# Fitting a helical minibinder to a cupin surface

The target is a cupin domain protein from Mycobacteriales, annotated as an (S)-ureidoglycine aminohydrolase. The site consists mainly of strands bearing aliphatic and aromatic side chains, with charged residues among and beside them. A binder must cover the nonpolar surface without stranding those charges away from water or a partner.

Target sequence: MTHIPAPAEMEPTPIVGATILSGEPKAAGSILYSTPDGRGTVGLFSCTPGKFRFTLEAEEFTHLLAGHIVIETDAGETIDATAGDTYILPAGQSMLIDIRETITDVYLSWSDA

Starting binder, 79 residues: HRFRREARRFFALAEAALSYLARLDPSVDEFRKVAEALLELAERLGFSEEELAEFRREFEEIFEEYREYRERRRRRRRR

The predicted pose of the binder on its target:
Amino acid sequence: MTHIPAPAEMEPTPIVGATILSGEPKAAGSILYSTPDGRGTVGLFSCTPGKFRFTLEAEEFTHLLAGHIVIETDAGETIDATAGDTYILPAGQSMLIDIRETITDVYLSWSDA
Amino acid sequence: HRFRREARRFFALAEAALSYLARLDPSVDEFRKVAEALLELAERLGFSEEELAEFRREFEEIFEEYREYRERRRRRRRR
């Protein structure tokens, strides 16, 4: 492997639309590719432990590279993921995010821009 | 062309995601699971049956290239 899973160029980023419930989660990200029209993004995301609620505005594919995260969706689905796991998060659903160990993931987001 | 612009953009995005994942040297099984999850995402986004069939063909090609890459690395490591 010649590429780092937590690239040195990740920028601190706010957790958009989040309501912090516990801890002090700190997120960072890096965009790897965006479509010319801005509707699609592939990037890296990292977040330290904490619990918060948020709603995605776009469908999101996520492949977890490190850490431990538990997600409960409003539809009643629970995702409990560690490194190597892949999951899809629906747009428009409120979710409870519980980051138990600092995560790093690669994500793909597709929106109705 | 026979595909809408949106389908070509999504495929380019999915290929970028798979290309990044490949650099992390996942197992062949992990790589396949990610590709399958991207196909599931395409279904949820409502691409046509024809577009989905083409995505599947292209993802299989990418997967075969990755399998060959892993096989070449295994042979070099045995040396």

All structures and effects on binding described here come from computer prediction, not from laboratory measurement. Every substitution is in the binder, and each mutant is compared with the baseline, the best design up to that point.

## Leucine 24 to tyrosine

This substitution is predicted to be tolerated. Leu24, in the first helix, rests against the target's Leu65. The mutant cannot be placed with confidence, so the contacts of the larger ring are unknown. Leucine stays.

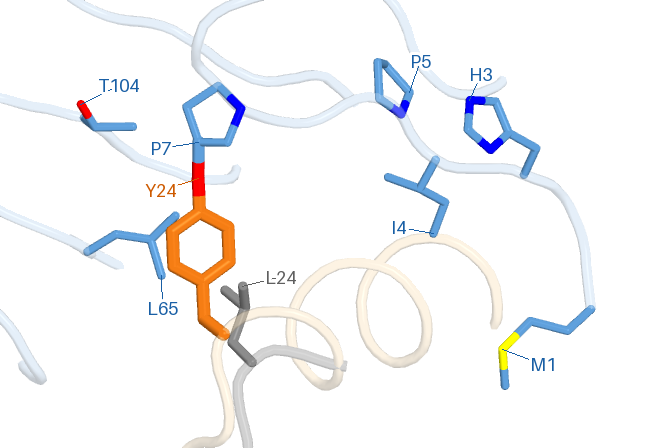
Leucine 24 to tyrosine near target Ile4, Pro5 and Leu65, with the old side chain gray, the new one orange and target residues blue. These views use one predicted model apiece and draw its polar contacts as dashes; some don't hold up in repeat predictions, and the text doesn't count them.

## Glutamate 30 to tyrosine

The predicted effect is negative. Glu30, in the second helix, only grazes the target's Gly84, and the mutant has no reliable pose. That faint contact does not explain the loss.

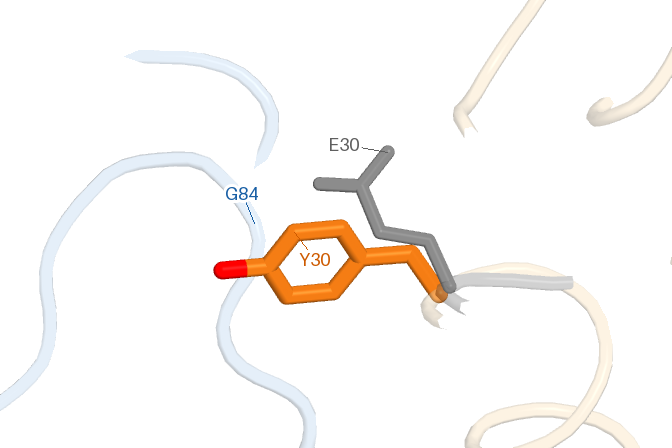
Glutamate 30 to tyrosine, overlaid on the earlier pose, with target Gly84.

## Phenylalanine 47 to histidine

Histidine here is expected to hurt. Phe47 lies in a loop and brushes the target's Trp110. A smaller, more polar ring may suit that neighbor less well, although the mutant's placement is too uncertain to tell.

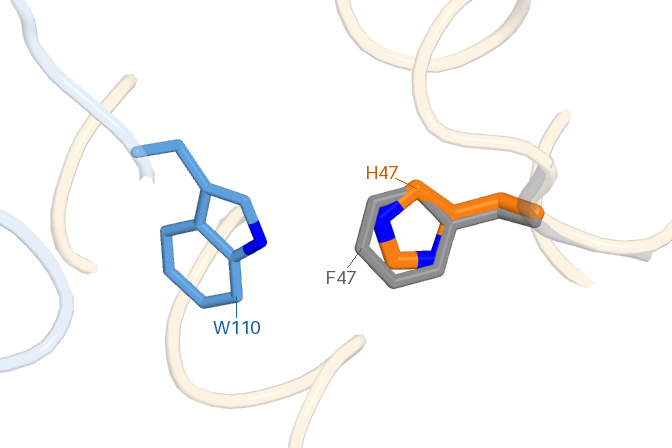
Phenylalanine 47 to histidine, overlaid on the earlier pose, with target Trp110.

## Leucine 41 to phenylalanine

The modelled interaction gets much stronger. From the second helix, Leu41 reaches only the target's Ile88. Phenylalanine keeps that contact and extends to Glu59, Glu60, Phe61, Leu108 and Trp110, suggesting that its broad ring fills space leucine leaves empty. The binder's Ala12 and Phe47 also settle against target Tyr33 and Trp110, respectively. This mutant becomes the baseline.

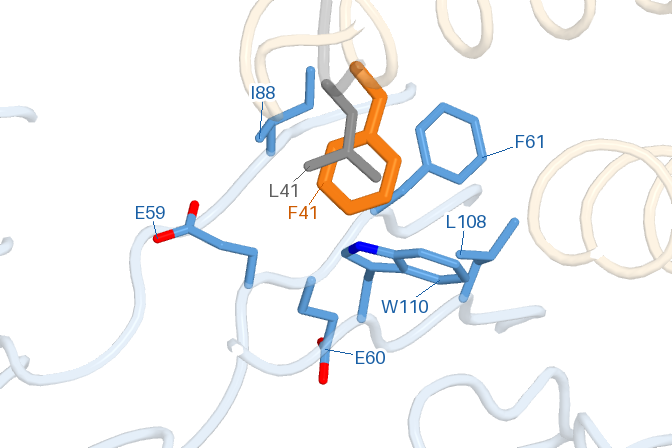
Leucine 41 to phenylalanine among target Glu59, Glu60, Phe61, Ile88, Leu108 and Trp110.

## Alanine 16 to valine and leucine 38 to lysine

Together these are predicted to be severely damaging. Position 16 still meets the target's Tyr33 and position 38 its Phe61, but the binder's Ala12 loses Tyr33. Valine may crowd that ring, or lysine may pay for bringing a charge onto nonpolar surface. The pair cannot separate these explanations, and neither substitution is kept.

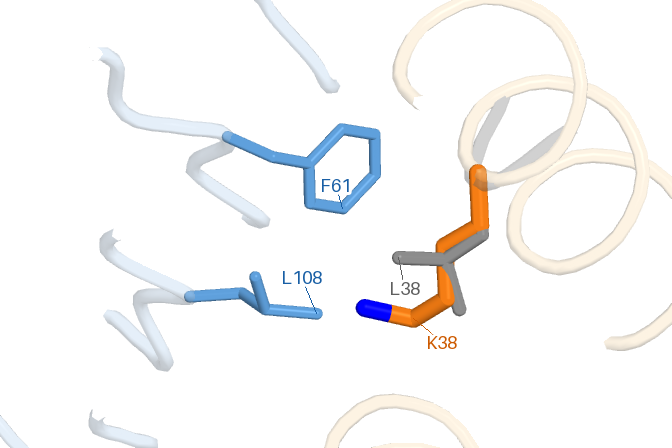
Leucine 38 to lysine with target Phe61 and Leu108.

## Phenylalanine 10 to leucine and leucine 45 to tyrosine

The predicted effect is strongly negative. Both positions remain against the target's Trp110, and Tyr45 hydrogen bonds to target Glu59 and reaches Asp112. However, the binder's Phe47 loses its contact with Trp110. Disturbed packing around this tryptophan may outweigh the new bond.

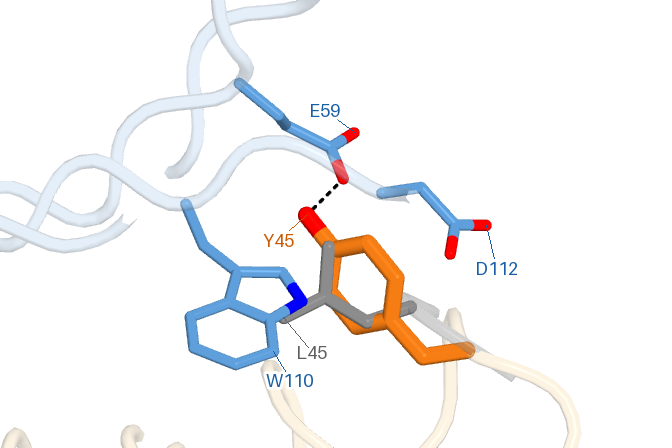
Leucine 45 to tyrosine with target Glu59, Trp110 and Asp112.

## Phenylalanine 47 to isoleucine and arginine 76 to glutamate

This pair is expected to hurt considerably. Ile47 fails to hold the target's Trp110, while position 76, in the third helix, gives up a glancing contact with target Met1. Losing Phe47 is a plausible cause, given the histidine result, but the charge reversal could contribute.

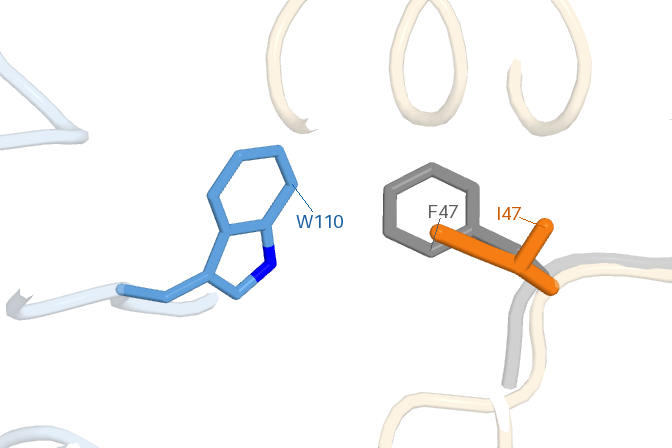
Phenylalanine 47 to isoleucine with target Trp110.

## Alanine 14 to glycine and arginine 44 to leucine

With both substitutions, the modelled interaction gets much weaker. In the baseline, Arg44 lies against the target's Ile88 and forms a salt bridge with its Glu59; leucine retains only the nonpolar contact. Position 14 skims target Leu108 either way, but glycine can destabilize a helix, so either change could be responsible.

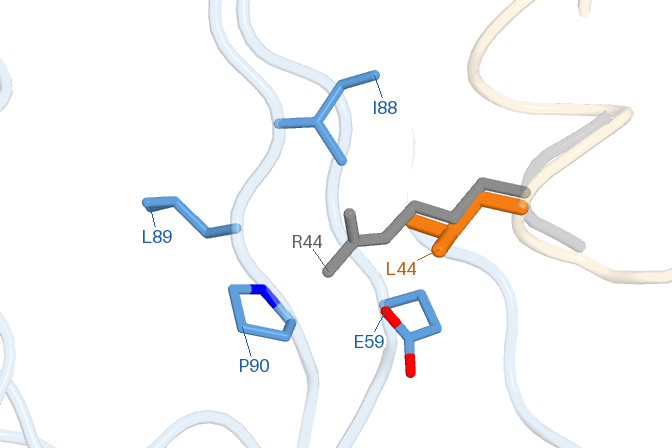
Arginine 44 to leucine with target Glu59, Ile88, Leu89 and Pro90.

## Leucine 45 to valine

Valine is predicted to be tolerated. Like leucine, it contacts the target's Glu59 and Trp110 from the second helix, so a shorter aliphatic group appears sufficient. With no clear gain, the baseline keeps leucine.

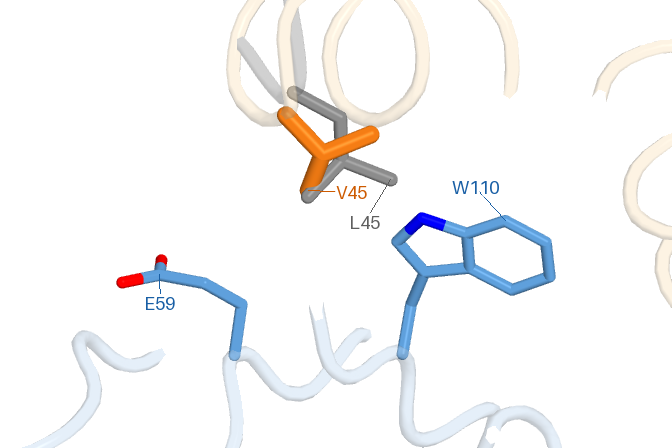
Leucine 45 to valine with target Glu59 and Trp110.

## Arginine 23 to leucine and phenylalanine 41 to isoleucine

The combination is predicted to be highly damaging, and it yields no dependable pose. In the baseline, Arg23 leans on the target's Ile4, and Phe41 spans the patch around target Phe61 and Trp110. Isoleucine probably cannot cover the same area, though the arginine's share of the loss is unknown.

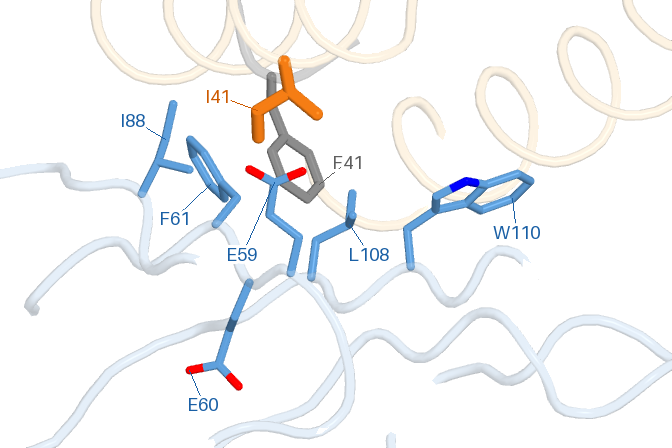
Phenylalanine 41 to isoleucine with target Glu59, Phe61, Ile88 and Trp110.

## Leucine 24 to valine

The modelled interaction stays about as strong. Leu24 touches the target's Ala6 and Leu65, whereas valine touches its Pro5 instead. Since both a larger and a smaller side chain are neutral, this position seems undemanding about size. The baseline is unchanged.

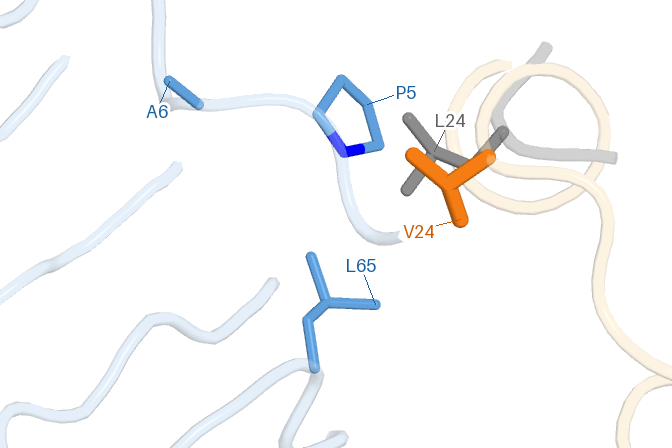
Leucine 24 to valine with target Pro5, Ala6 and Leu65.

## Glutamate 6 to lysine and leucine 21 to phenylalanine

The predicted effect is neutral. Glu6 forms a salt bridge with the target's Arg39; lysine puts a like charge there but pairs with target Asp112 and touches Trp110. Phe21 gains a firmer contact with the target's His63, while the binder's Glu30 loses its hydrogen bond to that histidine. Gains and losses may cancel, and the pair is not adopted.

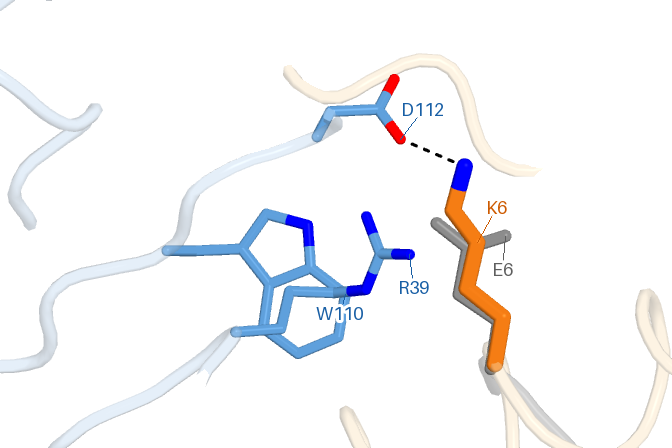
Glutamate 6 to lysine with target Arg39, Trp110 and Asp112.

## Arginine 76 to methionine

This is expected neither to help nor to hurt. Arg76 has only fleeting contact with the target's Met1, and methionine finds no lasting partner. The arginine stays, though it seems dispensable, which adds to the suspicion that position 47 drove the earlier paired loss.

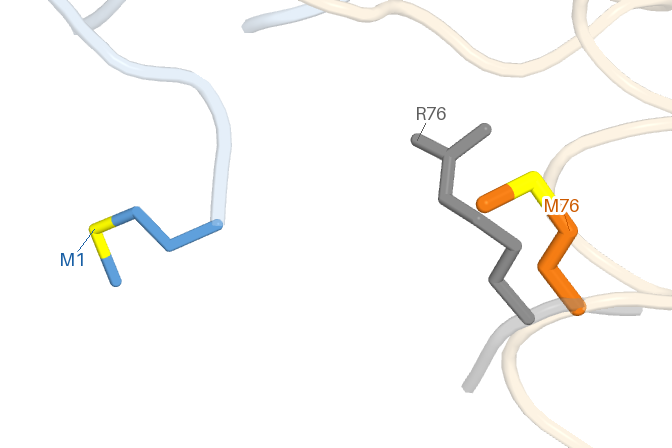
Arginine 76 to methionine with target Met1.

## Leucine 13 to phenylalanine

Here the modelled interaction weakens sharply. Leu13, in the first helix, nestles among the target's Tyr33, Thr35, Gly40, Thr41, Val42, Leu108 and Trp110. The mutant has no trustworthy pose, but a rigid ring is probably too bulky for a space that leucine already fills.

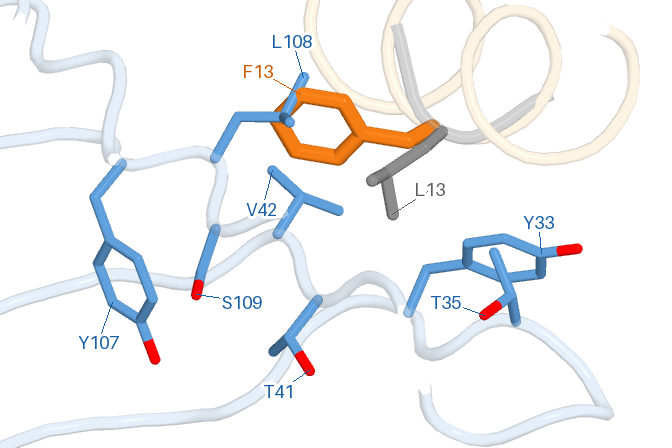
Leucine 13 to phenylalanine, overlaid on the earlier pose, with target Tyr33, Thr35, Val42 and Leu108.

## Alanine 17 to valine and alanine 37 to glycine

These substitutions are predicted to be advantageous. Ala17 reaches only the target's Val42, while valine adds Val106 and Leu108, and the binder's Phe41 gives up its own contact with Leu108. Across on the second helix, Ala37 sits against target Phe61 and Thr86, whereas glycine only grazes Phe61 and Ile88. Valine may fill a gap, and glycine may let the helix settle, but neither is tested alone. Both enter the baseline.

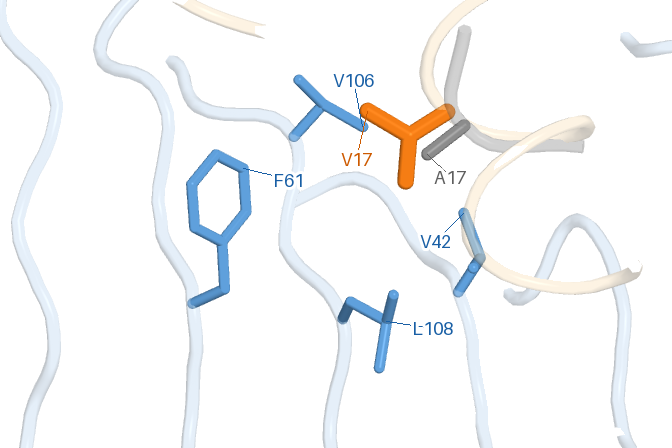
Alanine 17 to valine with target Val42, Phe61, Val106 and Leu108.

## Aspartate 29 to glutamate

The longer acid is predicted to be tolerated. Neither side chain makes steady contact with the target, and the charge is conserved, so little change is unsurprising. Aspartate remains.

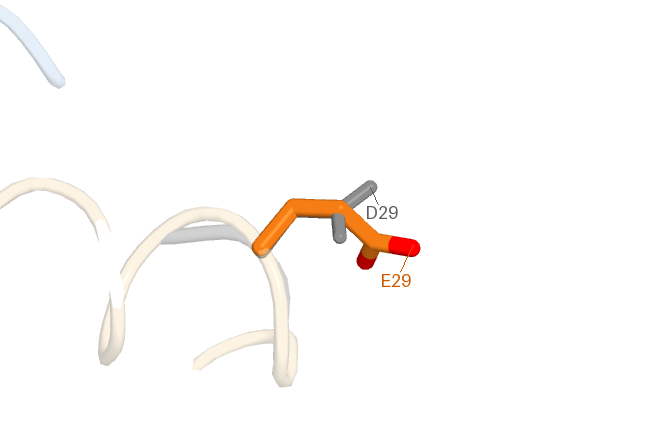
Aspartate 29 to glutamate, with no target residue near enough to draw.

## Leucine 24 to glutamate and phenylalanine 41 to tyrosine

The predicted effect of this pair is negative. Glu24 largely withdraws from the target's Leu65. Tyr41 keeps the ring's contacts and adds hydrogen bonds to the backbone of target Glu59, Leu108 and Trp110, while the binder's Leu45 loses Glu59. Those bonds may not repay the cost of burying a hydroxyl, or the new charge at 24 may be unfavorable.

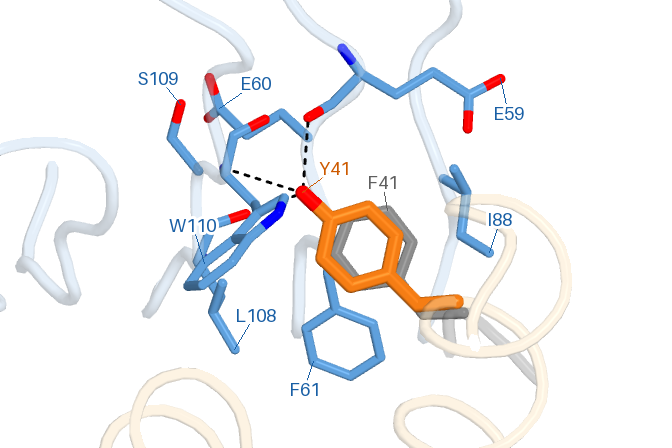
Phenylalanine 41 to tyrosine with target Glu59, Phe61, Leu108 and Trp110.

## Serine 19 to asparagine and phenylalanine 41 to tryptophan

These are expected to hurt a great deal. Position 19 has no steady target contact in either form. Trp41 hydrogen bonds to the target's Glu59, but the binder's Phe10, Glu40 and Leu45 lose target Leu108, Ile88 and Glu59, respectively. The larger ring may push its neighbors away, although an effect of asparagine on the helix cannot be excluded.

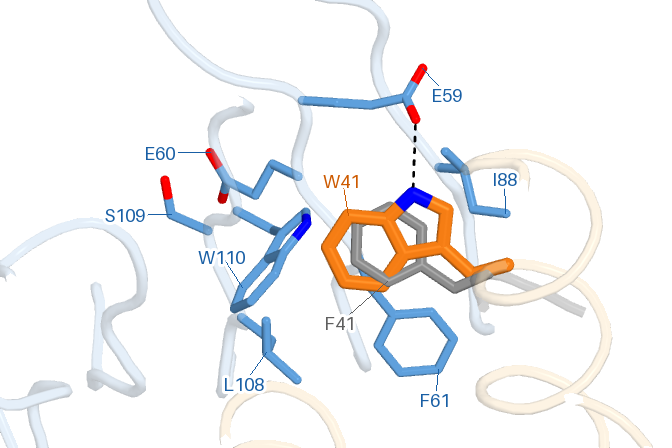
Phenylalanine 41 to tryptophan with target Glu59, Phe61, Ile88, Leu108 and Trp110.

## What the predictions favor

The best design carries leucine 41 to phenylalanine, alanine 17 to valine and alanine 37 to glycine. Its interface is modelled confidently, and its predicted binding is much stronger than that of the starting design.

Final sequence: HRFRREARRFFALAEAVLSYLARLDPSVDEFRKVAEGLLEFAERLGFSEEELAEFRREFEEIFEEYREYRERRRRRRRR

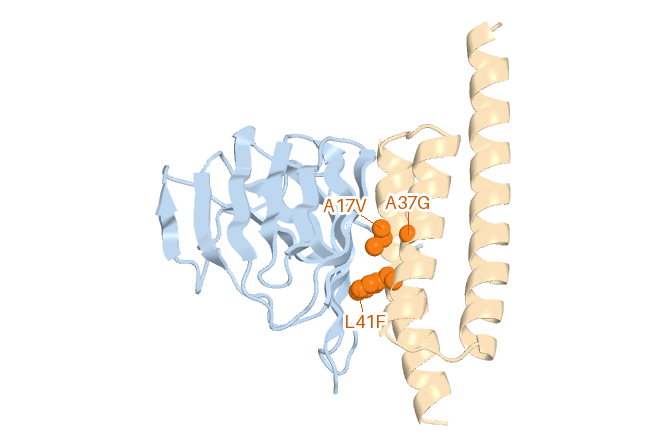
The whole final complex, with the target pale blue, the binder pale orange and side chains that differ from the start as orange spheres.

The predictions favor nonpolar side chains, sized to each space, on the first two helices. Binder positions 13 and 41 appear to anchor the interface: leucine at 13 beside target Tyr33 and Val42, and phenylalanine at 41 among target Phe61, Ile88 and Trp110. Valine at 17 is favored together with glycine at 37.

Around these, the favored design keeps Phe10, Leu45 and Phe47 against the target's Trp110, and Leu38 against its Phe61. At the rim, the binder's Glu6 and Arg9 pair with target Arg39 and Asp37. There is some latitude at binder positions 24, 29, 45 and 76.

The clearest things to avoid are phenylalanine at 13, tyrosine at 30 and histidine at 47. Paired substitutions also caution against charge at 38, leucine at 44 and replacing Phe41. Every mutant that gains hydrogen bonds at 41 or 45 is predicted to bind more weakly, so such bonds appear to be no replacement for a close nonpolar fit.